Designing an antibody against a carboxymuconolactone decarboxylase family protein

The target is a carboxymuconolactone decarboxylase family protein from Actinomycetes: MLSTGPDAAPSPLPAHVAAQADELDPHFGEYLRLQSRMRSVSGPGTLTVRERAFATMSVDVHYQTLEESFEVHVRRALGAGATEQDVRAVLRFNAQFGTTRAWRAWKALNALLVTA

The starting antibody Fv, numbered sequentially along each chain: VH: EVQLQQSGPELVQPGASVKISCKTSGYSFNLAIIHWVKQSHGKSLEWIGGIYVRRREISYKQSFKDKATLTVDKSSSTAYMELNSLTSEDSAVYYCATSSFGYWGQGTLVTVSA VL: DILLTQSPAILSVSPGERVSFSCRASQSVENALHWFQQRINGSPRLLIEYASDLKSGIPSRFSGSGSGTDFTLTINSVESEDIADYYCQQSYSEPLTFGSGTKLEIK

Modelled complex:
């Protein structure tokens, strides 16, 4: 079960959906827990929290998973000490691989940063 | 530079309420989780709860669920914690901190006169 | 609730000595264990996140190790400014919890 600790956001799956995965198929429940552990691995030869957040944001750009998952990954980057300028730089960097996809991610990021 | 500036010390009577502010600057407030932590004199740190600003999603430690109320004012980048029905056991220093606990406020001393 | 037990309560060492702080969790927290320093009259300061990741700006004499239930913070050569209380904190599950702390004194 994933924690909601200092750098943790809620899992990309809401807590009730994570529990539902275990009820519907314990194999996928295990896969989701393994995925969570891979994100939190630390020590020599591993990515830092900041590096993982940037890598995952880049995947979000190209798969266009710009909803709750992207929100979580941006929040983790900021929590790890990245600035708004840094997270914007990640999106600009990804424009070389698909400008329209990066533009959509830019709009999603702006919506996350605007206070209501 | 990230700063969390808390409101000043409070001296209050039992049964009263107090509202502590935590103004953030240099951090993307909308995406922040603001945690609140209690430190009683001579004791360890105790997590009270946290609020995710964008969605106003709140988690409380169960023992604080009827004691503390977490809110935010997005226009002023300020988080608030209100403590109600104060007793001497509520006398402590209260801190706000960001998502990763990487940035902390300076602390607010609350003293409940016996 | 996950209980974090820190030992010993007080460490008293000479400048230049290597010192280690112990934190034991009542159940596995994987690597979601973090270390804080708090000087007298100061706010907590994050030193190590996720067991071993040294925060930017923290001197390299600090290091962290461990996983699961047993964690260690080490200062490889204690300096006088290291006089403080040290806390571990877990973020594996809510409620977030802190250890009871270890006070570092310089002889």
């Amino acid at each position: 079960m994933l924690s909601t600790g200092p750098d943790a956001a809620p899992s990309p799956l809401p807590a009730h959906v994570a529990a539902q995965a275990d009820e519907l198929d314990p194999h996928f429940g295990e896969y989701l827990r393994l995925q969570s552990r891979m994100r939190s691995v630390s020590g020599p030869g591993t990515l830092t929290v900041r590096e993982r957040a940037f890598a995952t944001m880049s995947v979000d750009v190209h798969y266009q998973t710009l909803e709750e998952s992207f929100e979580v990954h941006v929040r983790r980057a900021l929590g790890a000490g990245a600035t708004e300028q840094d997270v914007r730089a990640v999106l600009r960097f990804n424009a070389q691989f698909g400008t329209t996809r990066a533009w959509r991610a830019w709009k999603a990021l702006n919506a996350l940063l605007v206070t209501a | 530079e990230v700063q969390l500036q808390q409101s000043g010390p409070e001296l209050v009577q039992p049964g009263a309420s107090v509202k502590i502010s935590c103004k953030t600057s240099g951090y993307s407030f909308n995406l922040a989780i603001i945690h609140w932590v209690k430190q009683s004199h001579g004791k360890s740190l105790e997590w009270i709860g946290g609020i995710y600003v964008r969605r106003r999603e709140i988690s409380y430690k169960q023992s604080f669920k009827d004691k503390a109320t977490l809110t935010v004012d997005k226009s002023s980048s300020t988080a608030y914690m209100e403590l109600n029905s104060l007793t001497s056991e509520d006398s402590a220093v209260y801190y706000c901190a960001t998502s990763s606990f990487g940035y902390w406020g300076q602390g607010t001393l609350v003293t409940v006169s016996a | 609730d996950i209980l974090l037990t820190q030992s010993p309560a007080i460490l008293s060492v000479s400048p230049g000595e290597r010192v280690s702080f112990s934190c034991r969790a009542s159940q596995s927290v994987e690597n979601a264990l973090h270390w804080f320093q708090q000087r007298i009259n100061g706010s907590p300061r994050l030193l190590i996140e996720y067991a071993s990741d040294l925060k930017s700006g923290i001197p390299s004499r600090f290091s962290g190790s461990g996983s699961g239930t047993d964690f260690t913070l080490t200062i490889n050569s204690v300096e006088s400014e290291d006089i403080a209380d040290y806390y571990c904190q877990q973020s594996y599950s809510e409620p977030l919890t802190f250890g009871s702390g270890t006070k570092l004194e310089i002889k």

All structures and binding effects here are computed predictions, not measurements, and may be mistaken.

Variant 1. Heavy I33F + light S93D left predicted affinity about the same. In CDR-H1, I33 had rested against target R75, whereas the larger phenylalanine met P6 and D7 of the target's N-terminal loop. The pose shifted, with heavy L31 trading target V74 for R75, and light D93 only grazed target A15. The starting design remained the baseline.

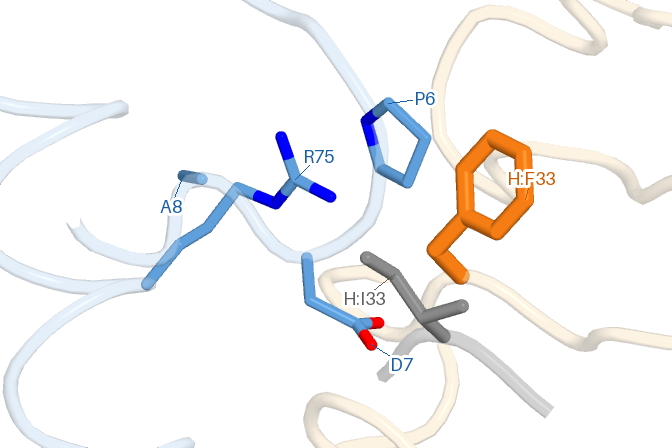
Heavy I33F near target P6, D7 and R75, with the old side chain gray, the new one orange and target residues blue. These views use one predicted model apiece and draw its polar contacts as dashes; the description keeps to bonds found in a majority of the models.

Variant 2. Light N31G + S91A + Y92K ranked level with the baseline and was not kept. Glycine gave up the hydrogen bonds from light N31 to target S40 and S42. In CDR-L3, A91 stayed at the fringe, while K92 reached target P12, where the tyrosine had made no steady contact. Loss and gain may have offset each other.

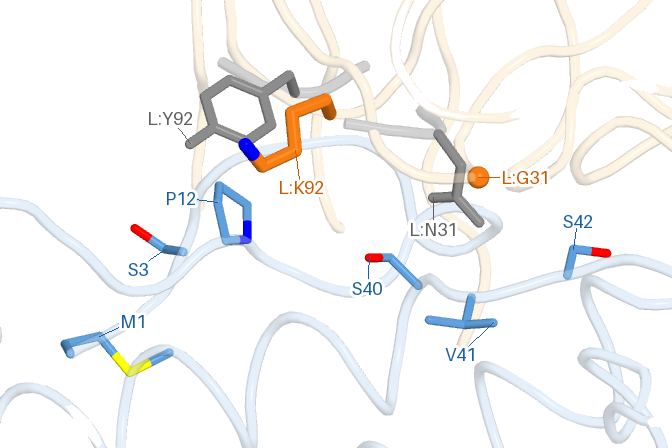
Light Y92K and N31G with target P12, S40 and S42.

Variant 3. Heavy S28N + S99F was predicted to diminish binding. S28 had hydrogen-bonded to target E84, and S99 in CDR-H3 had lain at the edge of target P6. Both replacements added bulk, so crowding was possible, but no reliable pose emerged to show which mattered.

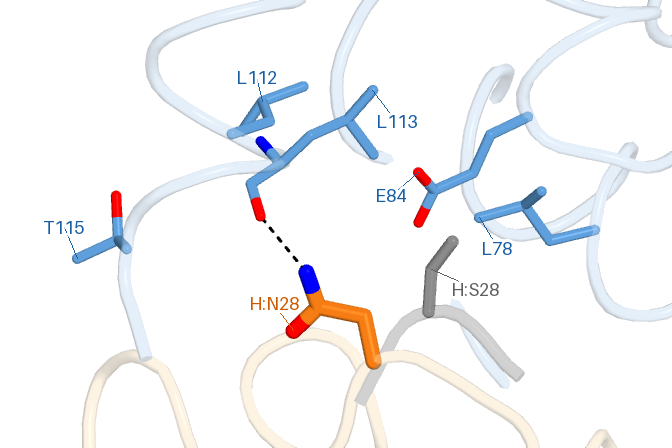
Heavy S28N near target L78, E84 and L113.

Variant 4. Heavy S100N + light S52T + light E94Y brought no real predicted change. Heavy N100 kept the serine's hydrogen bond to the target G79 backbone, and light T52 stayed peripheral. Light Y94 gained bonds to the backbone of target P6 and D7, but heavy Y27 lost target L78 and heavy N30 lost its bond to target V114. The baseline stood.

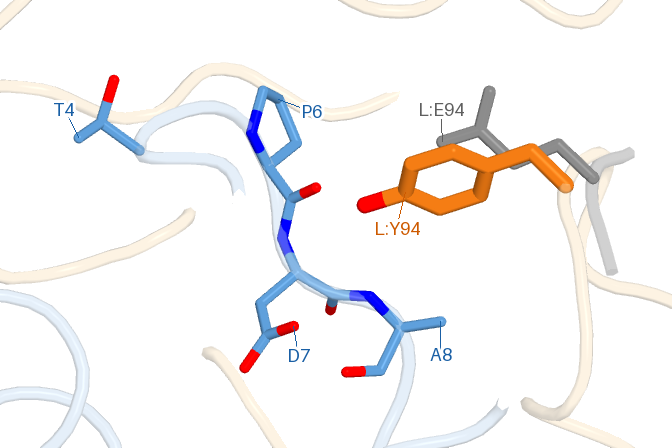
Light E94Y beside target T4, P6 and D7.

Variant 5. Light S91R alone gave a predicted loss. The small CDR-L3 serine had just brushed target P6, and the arginine version could not be placed with confidence. Since alanine had been tolerated here, a long, charged side chain was probably hard to accommodate near the target's N-terminal loop.

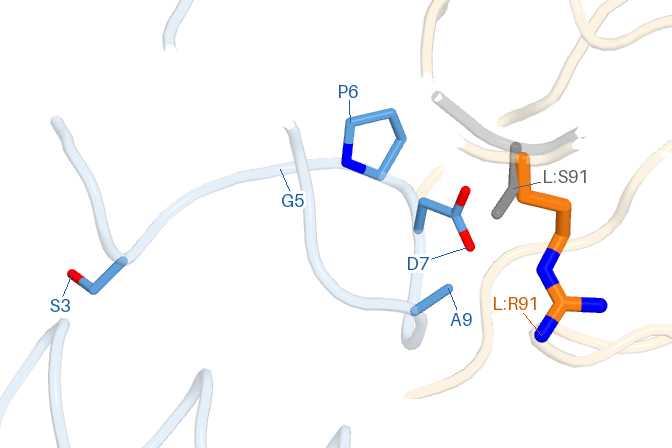
Light S91R near target G5, P6 and D7.

Variant 6. With light L96M, predicted affinity held steady. The leucine had made no lasting contact, while the flexible methionine reached target G5. Glycine offers little surface to bury, which may be why the new contact earned nothing. Leucine stayed.

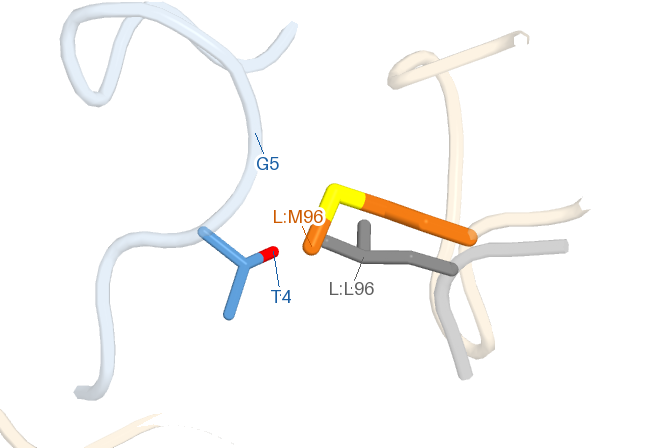
Light L96M with target T4 and G5.

Variant 7. Heavy L31I + R55I + F101M, together with light Y92I, ranked worse and gave no dependable pose. Heavy L31 had sat among target V74, L78 and L112, a hydrophobic patch that isoleucine's earlier branching might fit less well. Heavy R55I also removed the charge behind a salt bridge to target E71. The other replaced residues had little or no contact, but blame could not be assigned.

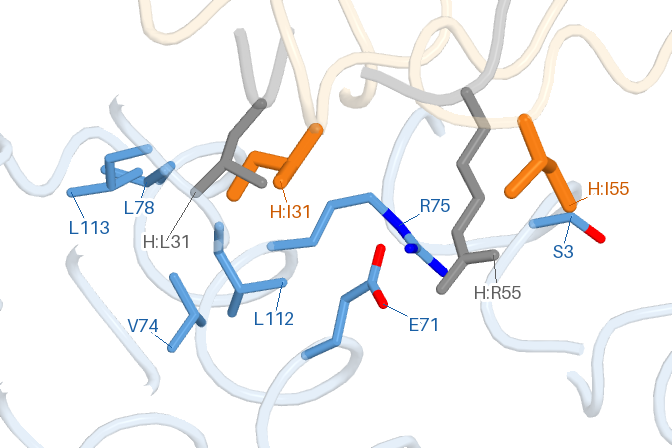
Heavy L31I and R55I near target E71, V74, L78 and L112.

Variant 8. Heavy L31V + Y52G + F101Y, plus light Y50F, was predicted to destabilize the complex. Valine shortened the side chain in the hydrophobic patch, and glycine removed heavy Y52's ring, which had lain against target E71 and R75 and hydrogen-bonded to E71. The other replacements added or removed a hydroxyl near target P6 and V49. Without a trustworthy pose, lost packing was only a plausible cause.

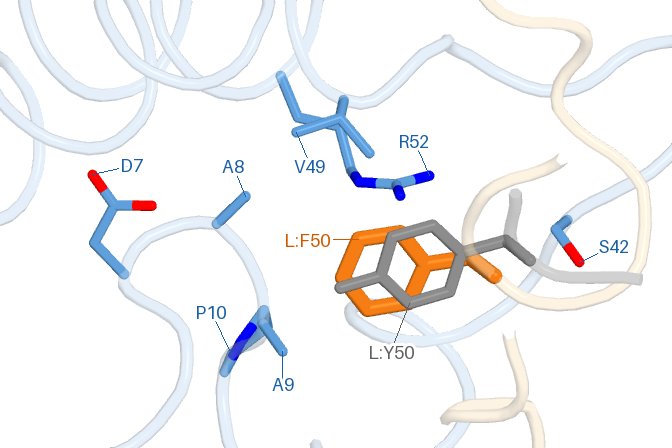
Light Y50F near target P10, S42 and V49.

Variant 9. Light K55W was predicted to boost binding and became the baseline. This CDR-L2 lysine had hardly reached target A80, whereas tryptophan settled against A80 and G81. Such small residues leave the backbone accessible, which probably suited a broad, flat ring. Elsewhere, heavy Y27 gained a hydrogen bond to the target L78 backbone, light E30 bonded to target S40, and heavy S59 met target P6.

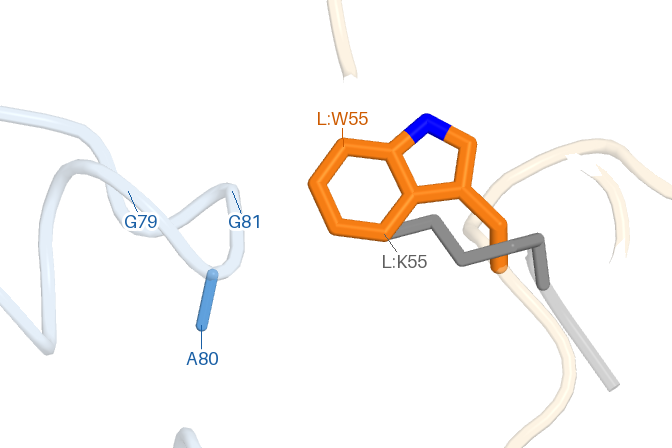
Light K55W with target G79, A80 and G81.

Variant 10. Heavy Y27Q + N30Y + I33H + G50L produced a large predicted loss. Y27 had bonded to the backbone of target L78 and G79, N30 to that of L112 and V114, and I33 had touched target P6, D7 and R75. Replacing them disturbed much of CDR-H1, while leucine at heavy 50 added bulk near target P6. The pose was too uncertain to separate these effects.

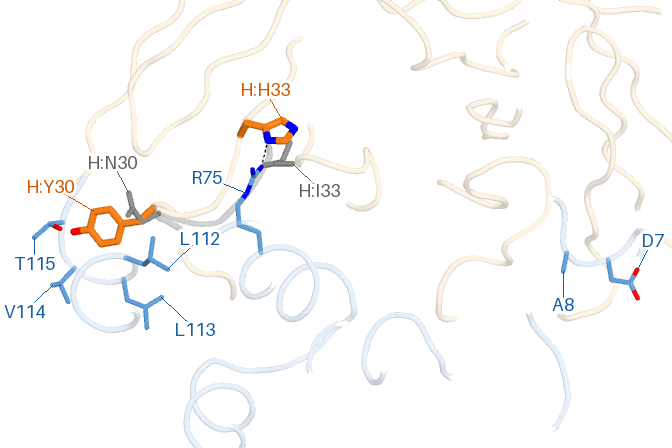
Heavy N30Y and I33H near target D7, R75, L112 and V114.

Variant 11. Heavy S28P + heavy R55K + light D53E ranked better, and all three were carried forward. Heavy S28, by then only loosely engaged, became a proline nestled against hydrophobic target L78 and L113. Light E53, longer than aspartate, kept target T48 and added a hydrogen bond to the V49 backbone. Heavy K55 lost the salt bridge to target E71, and the heavy Y27 bond to target L78 also went, so the new contacts apparently outweighed the losses.

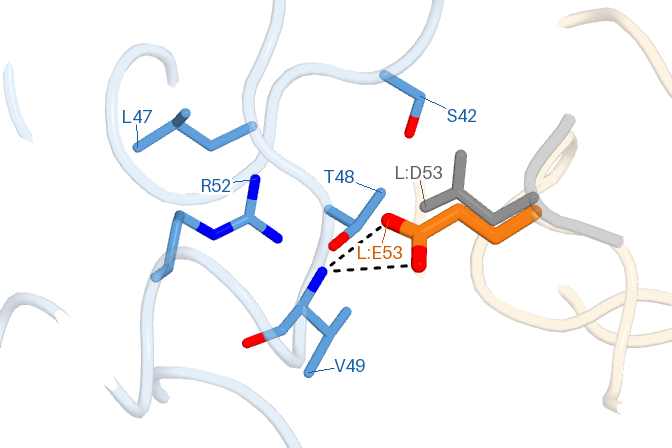
Light D53E with target T48, V49 and R52.

Variant 12. Heavy Y103F made no appreciable difference to predicted binding and was dropped. The CDR-H3 tyrosine had only skimmed target G81, and phenylalanine made no steady contact, suggesting that the hydroxyl contributed little.

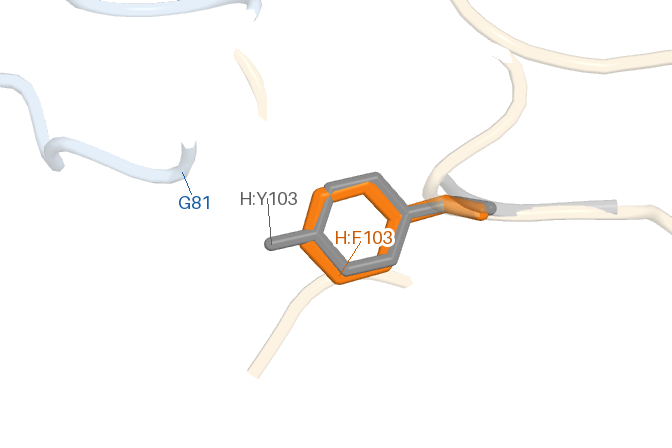
Heavy Y103F near target G81.

Variant 13. Predicted affinity decreased sharply with heavy Y27N + Y52T, and no credible pose remained. Y27 had covered target L78, and Y52 had engaged target E71 and R75. Small polar side chains probably could not span the same surfaces. Each tyrosine had also been replaced in an earlier losing variant, though never alone.

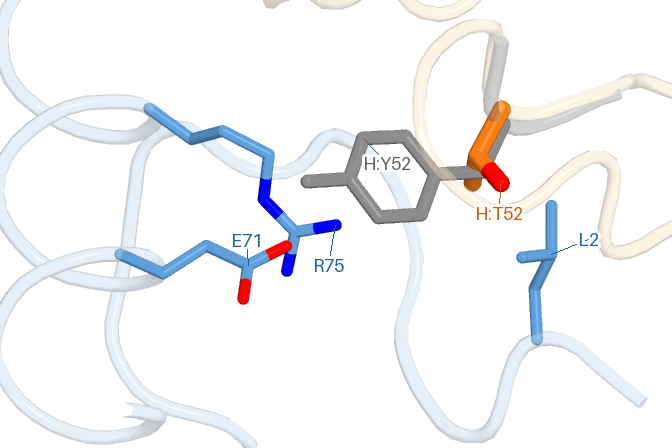
Heavy Y52T near target E71 and R75, with the variant laid onto the earlier design's pose.

Variant 14. Heavy R54P + S99G ranked far worse, with no convincing placement on the target. R54 in CDR-H2 had touched target L112 and formed the salt bridge to E71 that remained after R55K. Proline removed that charge and could have distorted the loop. S99 had no steady contact, making R54P the likelier cause.

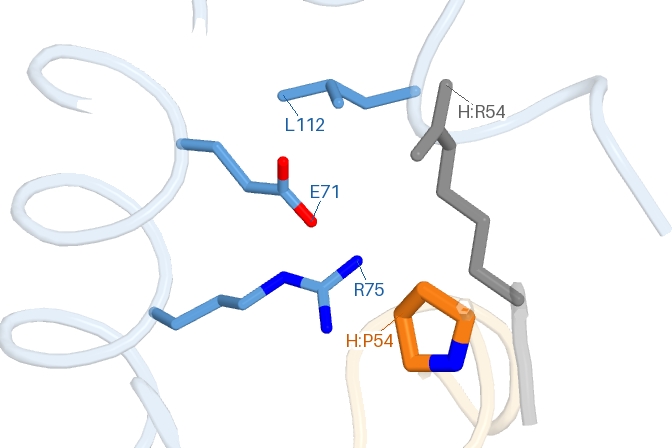
Heavy R54P near target E71, R75 and L112.

Variant 15. Light L96Y was predicted to be about neutral and was not adopted. Where leucine had made no steady contact, tyrosine only approached target D7. Light Y50 picked up target P10, without evident benefit.

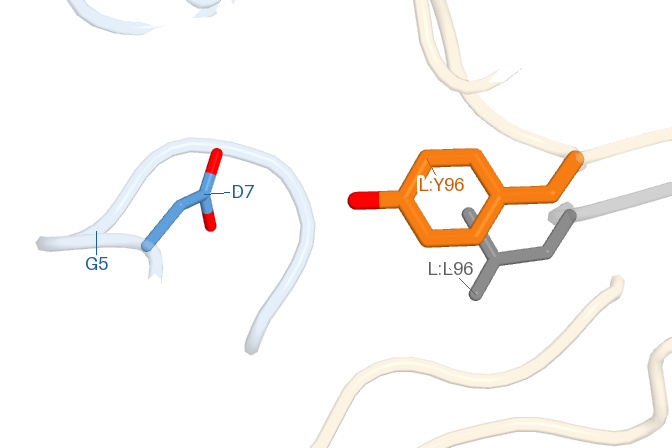
Light L96Y with target G5 and D7.

Variant 16. Heavy I33T + S99G, combined with light S91V + L96Y, gave a predicted gain and became the baseline. Heavy I33 had merely leaned on target D7, but threonine's hydroxyl suited these charged surroundings, and T33 hydrogen-bonded to D7 and R75. Light V91 and Y96, at previously idle positions, closed on target P6, with Y96 also meeting G5. Heavy G99 made only faint contact, and heavy S100 lost its bond to target G79. No replacement could take sole credit, but glycine's presence here supported the suspicion about R54P.

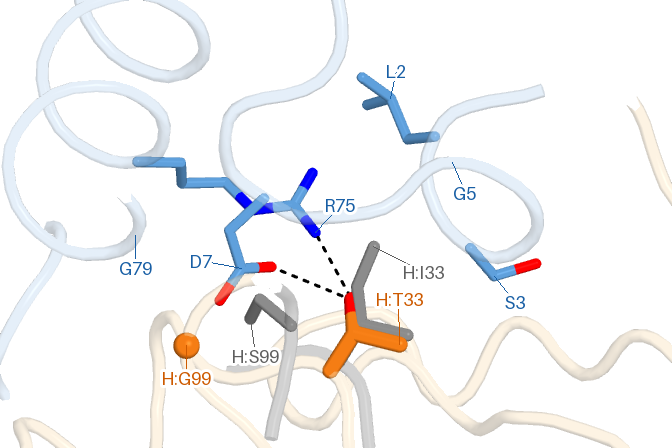
Heavy I33T and S99G with target D7, R75 and G79.

Variant 17. Heavy H35R + I58T was predicted to stabilize the complex and was kept. H35 had scarcely reached target P6, whereas the longer arginine donated hydrogen bonds to the backbone of P6 and A9. T58 went from no steady contact to grazing P6. The pose shifted: heavy T33 and Y52 met target P6 and heavy K55 bonded to target T4, while heavy Y27 and the T33 backbone lost bonds to target D7. Arginine seemed the likelier contributor, though it was not tested alone.

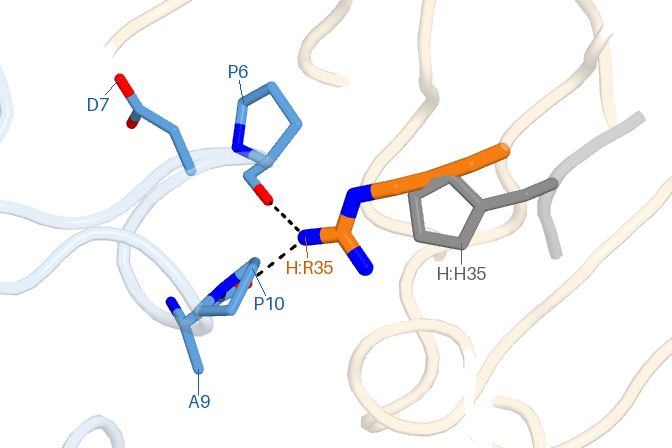
Heavy H35R with target P6, D7, A9 and P10.

Variant 17 was the best design overall, ranking far better than the start with a confidently predicted interface. It carried heavy S28P + I33T + H35R + R55K + I58T + S99G and light D53E + K55W + S91V + L96Y.

Its sequence: VH: EVQLQQSGPELVQPGASVKISCKTSGYPFNLATIRWVKQSHGKSLEWIGGIYVRKRETSYKQSFKDKATLTVDKSSSTAYMELNSLTSEDSAVYYCATGSFGYWGQGTLVTVSA VL: DILLTQSPAILSVSPGERVSFSCRASQSVENALHWFQQRINGSPRLLIEYASELWSGIPSRFSGSGSGTDFTLTINSVESEDIADYYCQQVYSEPYTFGSGTKLEIK

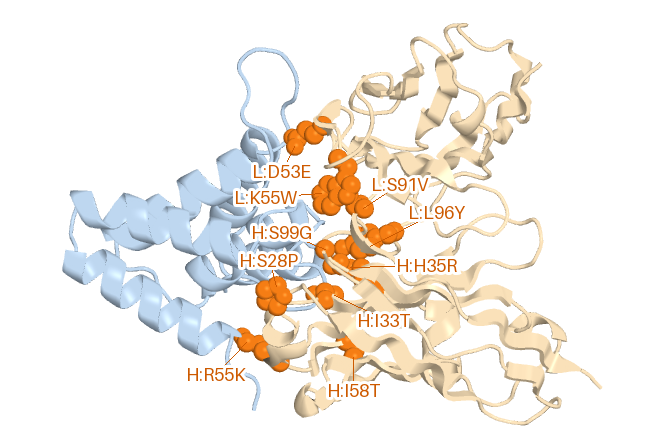
The final complex, with the target pale blue, the binder pale orange and side chains that differ from the start as orange spheres.

On the target's helices, the predictions favored hydrophobic cover for L78, L112 and L113, supplied by heavy Y27, P28 and L31, with heavy N30 bonding to the backbone nearby. Target E71 and R75 were well served by a positive charge at heavy 54, tyrosine at heavy 52 and a small hydroxyl side chain at heavy 33. Tryptophan at light 55, over target A80 and G81, was the only predicted gain traced to a single replacement, and glutamate at light 53 had the reach for the target V49 backbone.

Along the target's N-terminal loop, the predictions favored a long hydrogen-bond donor at heavy 35 and nonpolar surfaces around the prolines: heavy F101, light V91 and light Y96 all ended against target P10. They disfavored arginine at light 91 and combinations that replaced heavy Y27, L31, Y52 or R54, so those four are best preserved. Isolated new contacts from light 96 did little on their own.